The target was PTS sugar transporter subunit IIB from Enterobacteriaceae.

Target sequence: MAILNLIRIDERLIHGQIVTSWVAKSRANTIVIADDEVYQDELQCDLLSMVTPPDIELKIKSVADAAAYINSPENSHVLLLVKTPGVVNSLIDHGVKLDDINVGNMGSKSNRTKYATTLWLTDEERNDFNKLLLLGKRVHLQVLPTDSAIELSQLLRK

Starting minibinder: PISPRRRAIIYALMRPYKFFLQIAMAGGNSEELEAFLDELWELIIELINNSSDEDEAEEEAAQ

Backbone model:
Amino acid sequence: MAILNLIRIDERLIHGQIVTSWVAKSRANTIVIADDEVYQDELQCDLLSMVTPPDIELKIKSVADAAAYINSPENSHVLLLVKTPGVVNSLIDHGVKLDDINVGNMGSKSNRTKYATTLWLTDEERNDFNKLLLLGKRVHLQVLPTDSAIELSQLLRK
Amino acid sequence: PISPRRRAIIYALMRPYKFFLQIAMAGGNSEELEAFLDELWELIIELINNSSDEDEAEEEAAQ
Repeated sequence: MAILNLIRIDERLIHGQIVTSWVAKSRANTIVIADDEVYQDELQCDLLSMVTPPDIELKIKSVADAAAYINSPENSHVLLLVKTPGVVNSLIDHGVKLDDINVGNMGSKSNRTKYATTLWLTDEERNDFNKLLLLGKRVHLQVLPTDSAIELSQLLRK
Repeated sequence: PISPRRRAIIYALMRPYKFFLQIAMAGGNSEELEAFLDELWELIIELINNSSDEDEAEEEAAQ
């Protein structure tokens, strides 16, 4: 049975912080990326593969196929990476069981509102996070494993 | 879609990125190296995400 060790929302997917700290912290042997656009993008897949450590398996999948993989009889320890809270809600709709959700940096962009220094959200993203909170999920902002985790429920009430 | 020139730049930037990432993972990491890796990754992602219209606009402005 595949074991979901950590699910992290990170709009950059695999980058320095993921490779240097979160792969180790999660104790994963497999990275699964669930993204309906990235899995069809040959350039992005190639770059993500180039930055994945050689002893870590990388699997880039559609959201539906990632959910199927997580629920498969594979004997793997998974770090699941997604770009948005909407994808997390879709994974739950596809039958993935998860309780804790790590949120990385979601930076300033047009149509995003600031909720913390490293957490800027559109109305849609905020609503997707609120849906997760209403489902009883623990959602916390933590950019580095050494940072204190901040519960999103506290940040979104502002 | 990404222009052949921008694609070549992206792959050229991946060489130093991988080199320094390997140093960081082999125990040579520092706050300065992590910041460098993050900045370089951000540049690479911006080149992917913002590539086609800016390339065409820059060529037109140069004429």

Every structure and binding effect below was computed, and none was measured.

With Y17S/E34Q introduced into the starting binder, the predicted verdict was a large impairment. Binder Y17, on helix 1, had hydrogen-bonded to the backbone of target G16 and rested against target V51, while binder E34, on helix 2, lay against target Q17. The mutant could not be docked reliably, and this pair alone could not show which mutation was responsible.

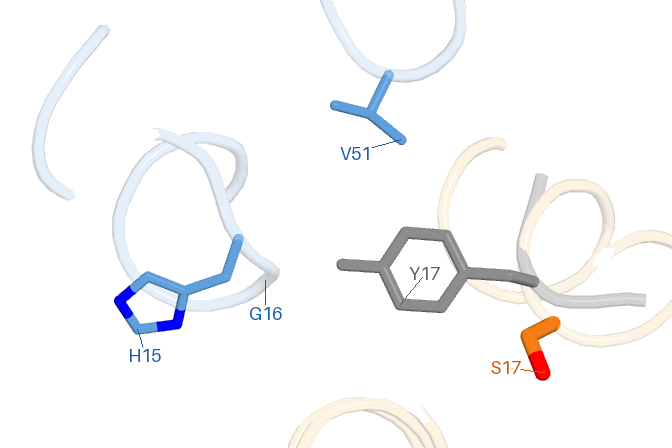
Y17S overlaid on the earlier pose, with the old side chain gray, the new one orange, and target H15, G16 and V51 blue. Dashes in these pictures mark polar contacts in a single prediction; the description keeps to bonds found in a majority of the models.

For L21V, predicted binding went down. The helix 1 leucine had touched target V19 and V51, whereas valine only grazed target G16, and binder W41 also lost V51. Valine was probably too short to reach this hydrophobic patch.

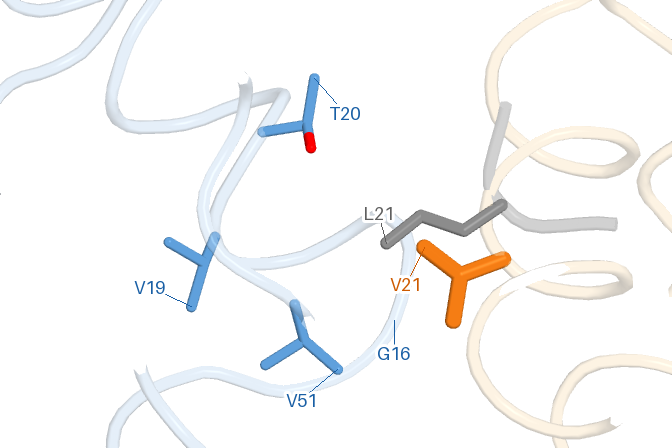
L21V with target G16, V19, T20 and V51.

Applied to the running best, still the starting design, R7V/E34S was roughly neutral for modelled binding. Binder R7, on helix 1, had only brushed target L43, and E34 had leaned on target Q17. Neither replacement kept a lasting contact, so both interactions looked dispensable here.

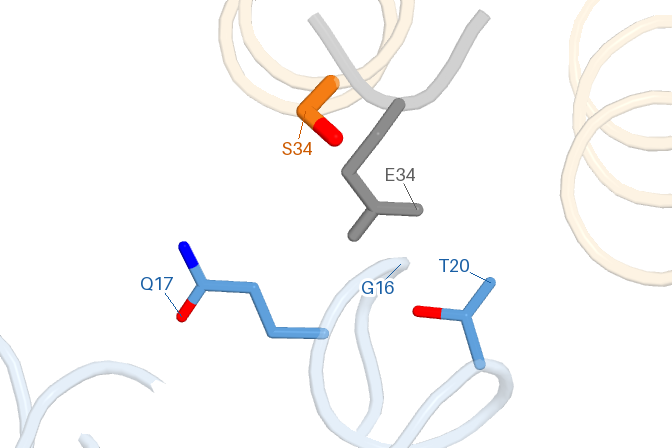
E34S with target G16, Q17 and T20.

As for R7A, predicted binding suffered badly, and no trustworthy pose emerged. The arginine's faint contact with target L43 did not explain this, especially as valine had been tolerated there in the previous mutant.

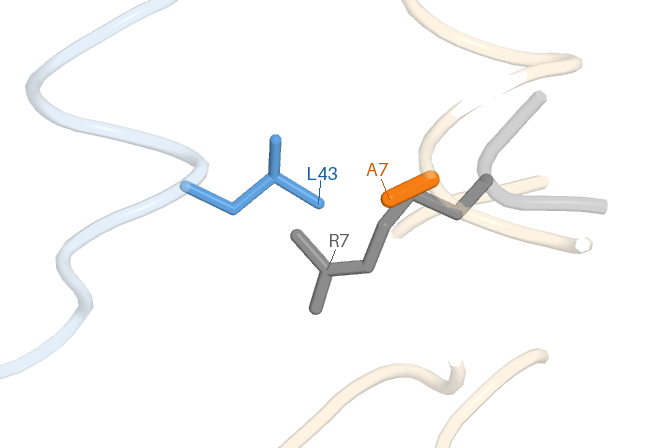
R7A beside target L43.

R7M/E42Q greatly weakened computed binding. Methionine made no stable target contact. On helix 2, the salt bridge from binder E42 to target R12 became a neutral hydrogen bond, while binder Y11 lost its packing against target D46 and binder L37 gained target G16. Losing the charge pair was a plausible cost, but position 7 could also have been responsible.

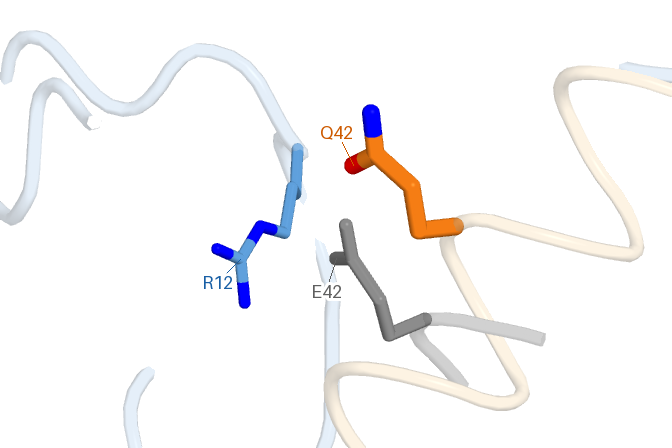
E42Q beside target R12.

When D38Q/W41H was introduced on helix 2, the prediction was essentially no change. Binder W41 had spanned target R12, H15, L47 and V51, and the smaller histidine kept only R12 and H15. Q38 settled against R12, where D38 had merely skimmed target H15, G16 and Q17. Binder Y17 and I44 picked up target L47, perhaps compensating, although binder I10 lost L47 and Y11 lost target M50.

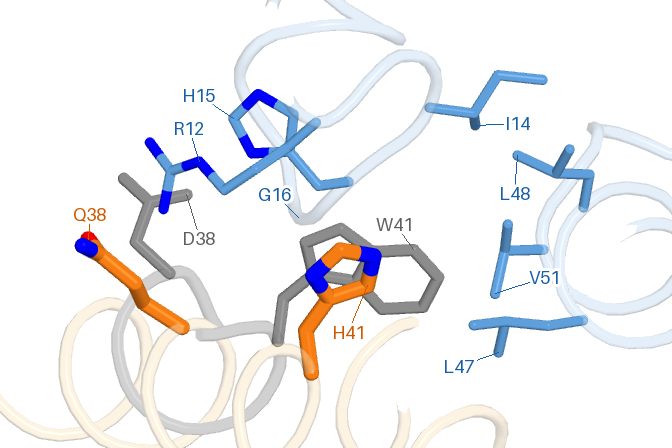
W41H and D38Q with target R12, H15, L47 and V51.

The predicted direction for L21V/N29S was downward. Valine again failed to hold target V19 and V51, while the binder's loop residue 29 traded a glancing contact with target T20 for one with Q17. Since L21V alone had done similar harm, the shorter side chain at 21 was probably explanation enough.

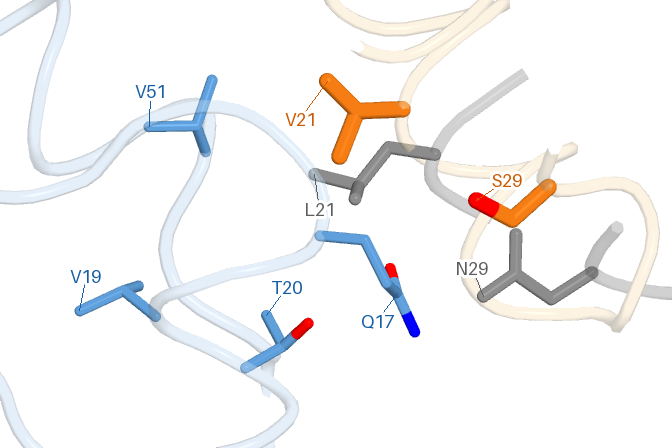
L21V and N29S with target Q17, V19, T20 and V51.

On the running best, Y11M was about neutral for predicted binding. This helix 1 tyrosine had covered target L43, D46, L47 and M50 and hydrogen-bonded to D46. Methionine retained only M50, and binder L21 lost target V51. The contacts did not explain why so much could be given up so cheaply.

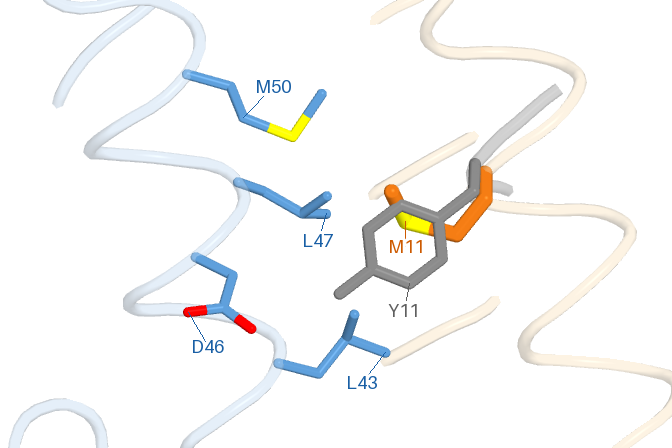
Y11M with target L43, D46, L47 and M50.

With Y17S on its own, modelled binding suffered severely, again without a reliable pose. This mutation was therefore sufficient to account for the first mutant's result. Serine has a hydroxyl too, but presumably lacked the length to reach the target G16 backbone and the ring to cover target V51.

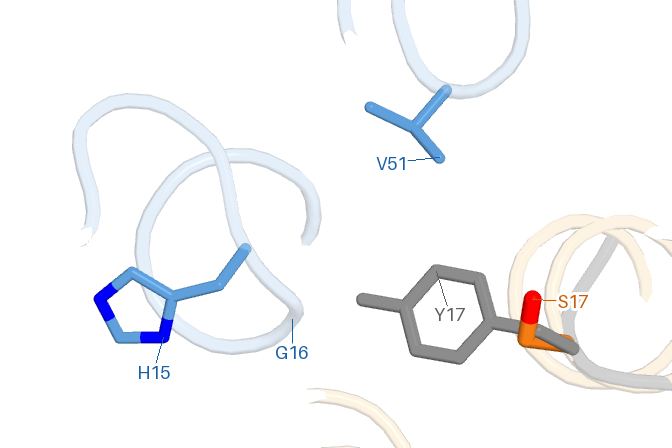
Y17S overlaid on the earlier pose, with target H15, G16 and V51.

M14G/E58Q sharply weakened predicted binding and left the pose uncertain. Binder M14, on helix 1, had nestled against target L47 and M50, while E58, late in helix 2, had no lasting target contact. Glycine was the likelier cause, since it removes the side chain and tends to destabilize helices, but it was not tested alone.

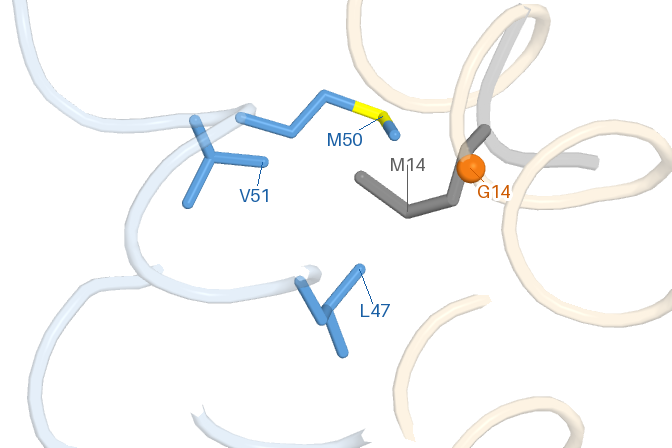
M14G with target L47, M50 and V51.

Introducing A24Q produced no real change in computed binding. The helix 1 alanine had just grazed target T20, whereas glutamine lay against target Q17 and hydrogen-bonded to its backbone. The new polar contact may only have repaid the cost of displacing water.

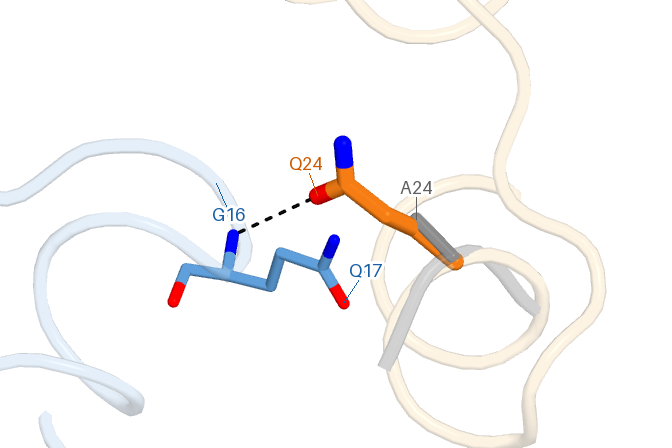
A24Q with target G16 and Q17, the old binder overlaid on the new pose.

For R5K/E42D, predicted binding went up, and this mutant became the running best. Binder position 5, on helix 1, had no stable target contact either way. D42 kept the salt bridge to target R12, while binder D38 now packed against R12 and I10 reached target L43. The shorter acid may have seated the arginine better, though the two mutations were never separated.

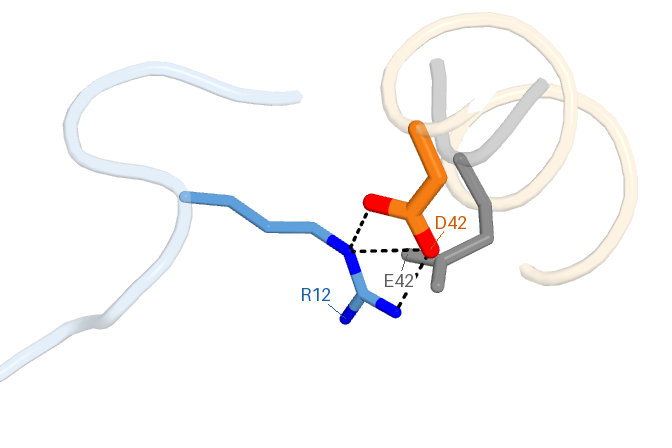
E42D beside target R12.

Applied to this new running best, M14V/Y17M strongly disfavored modelled binding. V14 still touched target L47 and M50, but M17 only skimmed L47 and V51, where tyrosine had sat firmly on V51. Binder I10 and Y11 both lost L47. Losing the aromatic ring could have mattered, as with Y17S, but so could valine's poor fit in a helix.

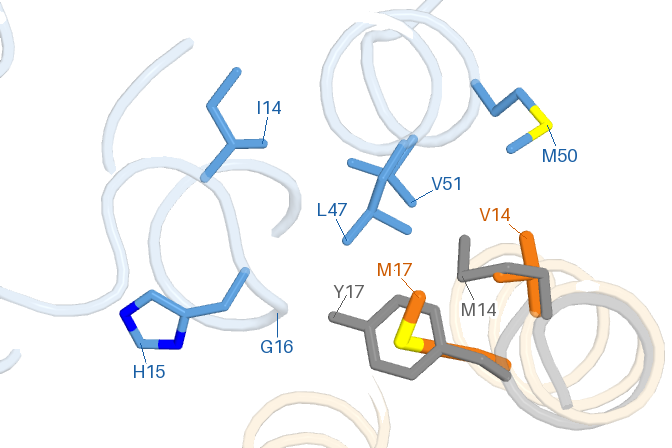
M14V and Y17M with target G16, L47, M50 and V51.

In the case of M14A/D53L, predicted binding suffered. Binder A14 kept target M50 but lost L47, as did binder I10 and Y11, and a new hydrogen bond from binder K18 to the M50 backbone did not make up the difference. Position 53, on helix 2, made no lasting target contact, pointing tentatively to thinner packing around L47.

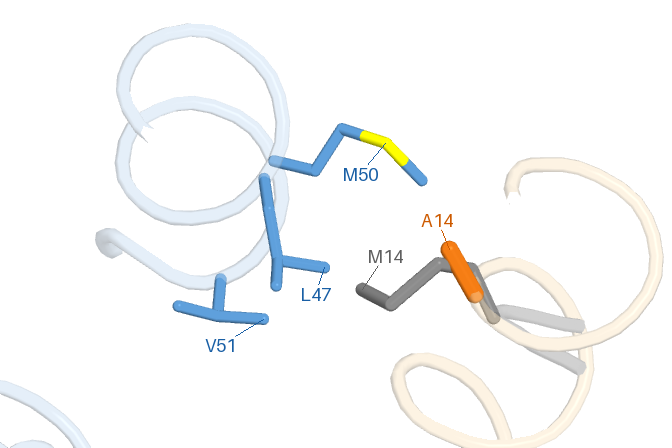
M14A with target L47, M50 and V51.

I45M strengthened computed binding and was carried forward, joining R5K/E42D in the running best. The helix 2 isoleucine had pressed against target Q44, whereas methionine only lightly touched Q44 and L47. The contacts did not explain the gain, though a flexible, unbranched side chain may have suited the helix better.

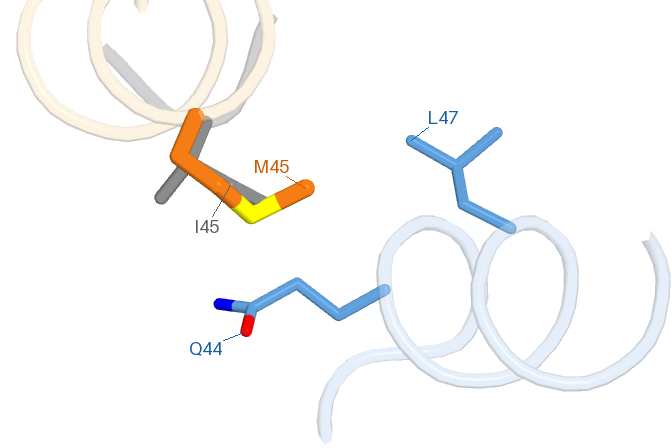
I45M with target Q44 and L47.

When N29A/D38E was introduced, the predicted verdict was an impairment. In the running best, binder D38 both salt-bridged target R12 and hydrogen-bonded to target H15, but glutamate kept only R12. A29 brushed target Q17 instead of T20, and binder M25 and E34 both lost T20. Either mutation could have disturbed this end of the interface.

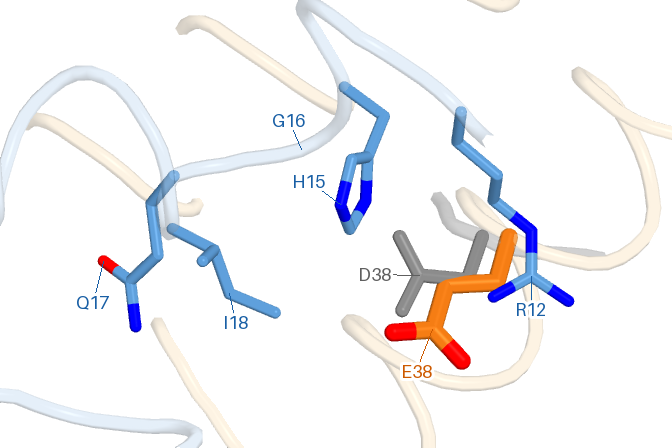
D38E with target R12, H15, G16 and Q17.

For D38E/W41Y, the predicted direction was steeply downward. Binder E38 held target R12 and H15 and added a hydrogen bond to the target G16 backbone. Y41 kept tryptophan's hydrogen bond to the R12 backbone and its contact with target L47, but exchanged target L48 and V51 for I14 and H15. Binder I10 and Y11 lost L47, and Y11 lost target M50. The added polar contact apparently could not offset the lost hydrophobic packing.

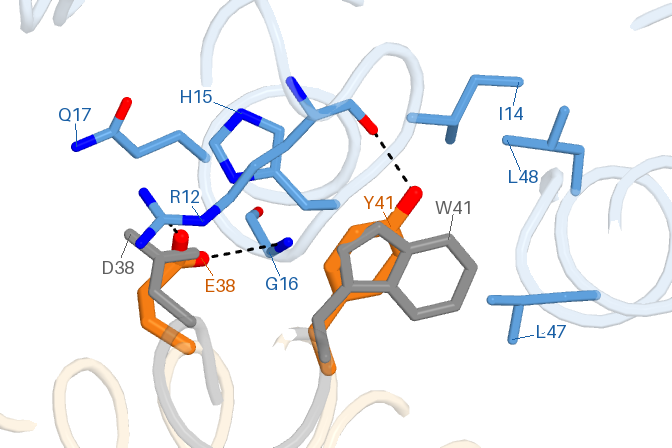
W41Y and D38E with target R12, H15, G16, L47 and L48.

Applied alone to the running best, W41Y disfavored predicted binding. Tyrosine again missed target L48 and V51, and binder I10 and Y11 suffered the same losses. Tryptophan's larger ring seemed to fit this design better, although histidine had been tolerated alongside D38Q in the starting one. The drop was smaller than for the double mutant, suggesting that D38E had added its own cost.

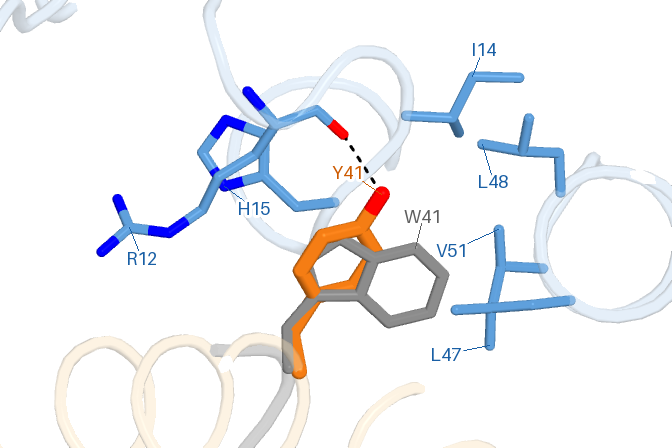
W41Y with target R12, H15, L47, L48 and V51.

With E59D, modelled binding was essentially unaffected. Neither acid at this position near the end of binder helix 2 made a lasting target contact, and the mutation was not kept.

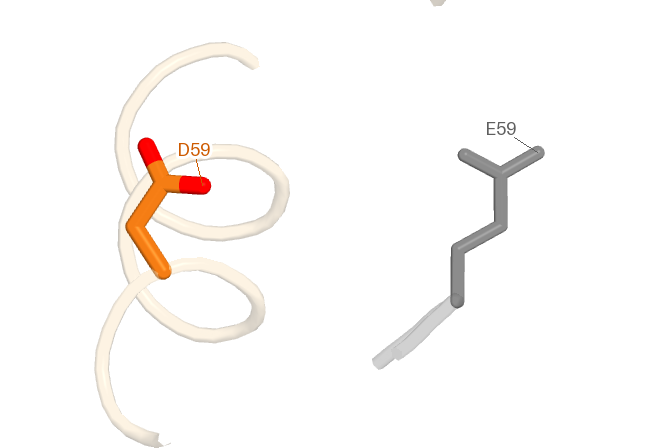
E59D with the old binder overlaid on the new pose and no target residue near enough to draw.

The best design overall carried R5K/E42D/I45M. Its predicted binding was far better than that of the start, and its interface was modelled with confidence.

Final sequence: PISPKRRAIIYALMRPYKFFLQIAMAGGNSEELEAFLDELWDLIMELINNSSDEDEAEEEAAQ

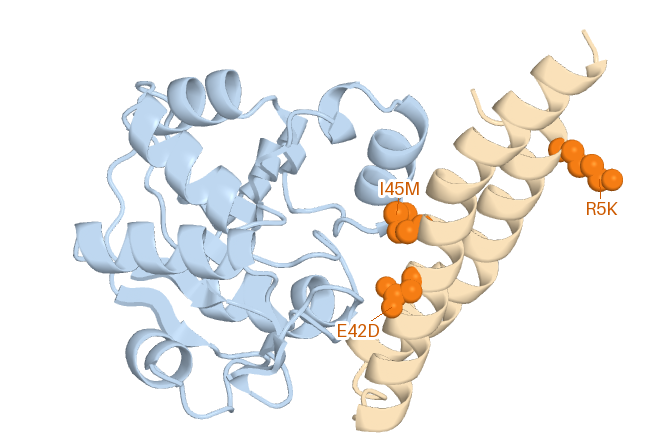
The final complex, with the target pale blue, the binder pale orange, and side chains that differ from the start as orange spheres.

Overall, the predictions favored sizeable hydrophobic side chains over target V19, L47, L48, M50 and V51. On the binder, that meant tyrosine at 17, which also reached the target G16 backbone, leucine at 21, tryptophan at 41 and probably methionine at 14. Binder I10, Y11 and I48 covered the area around target L43, though position 11 also accepted methionine. Near target R12 and H15, the predictions favored short acids, with aspartates at binder 38 and 42, and methionine was preferred to isoleucine at 45.

The mutations to avoid were serine at 17, valine at 21, tyrosine at 41 and, for unexplained reasons, alanine at 7. Evidence from double mutants also argued, less firmly, against shrinking 14, lengthening the acid at 38 or neutralizing 42. An extra hydrogen bond from position 24 brought no predicted gain.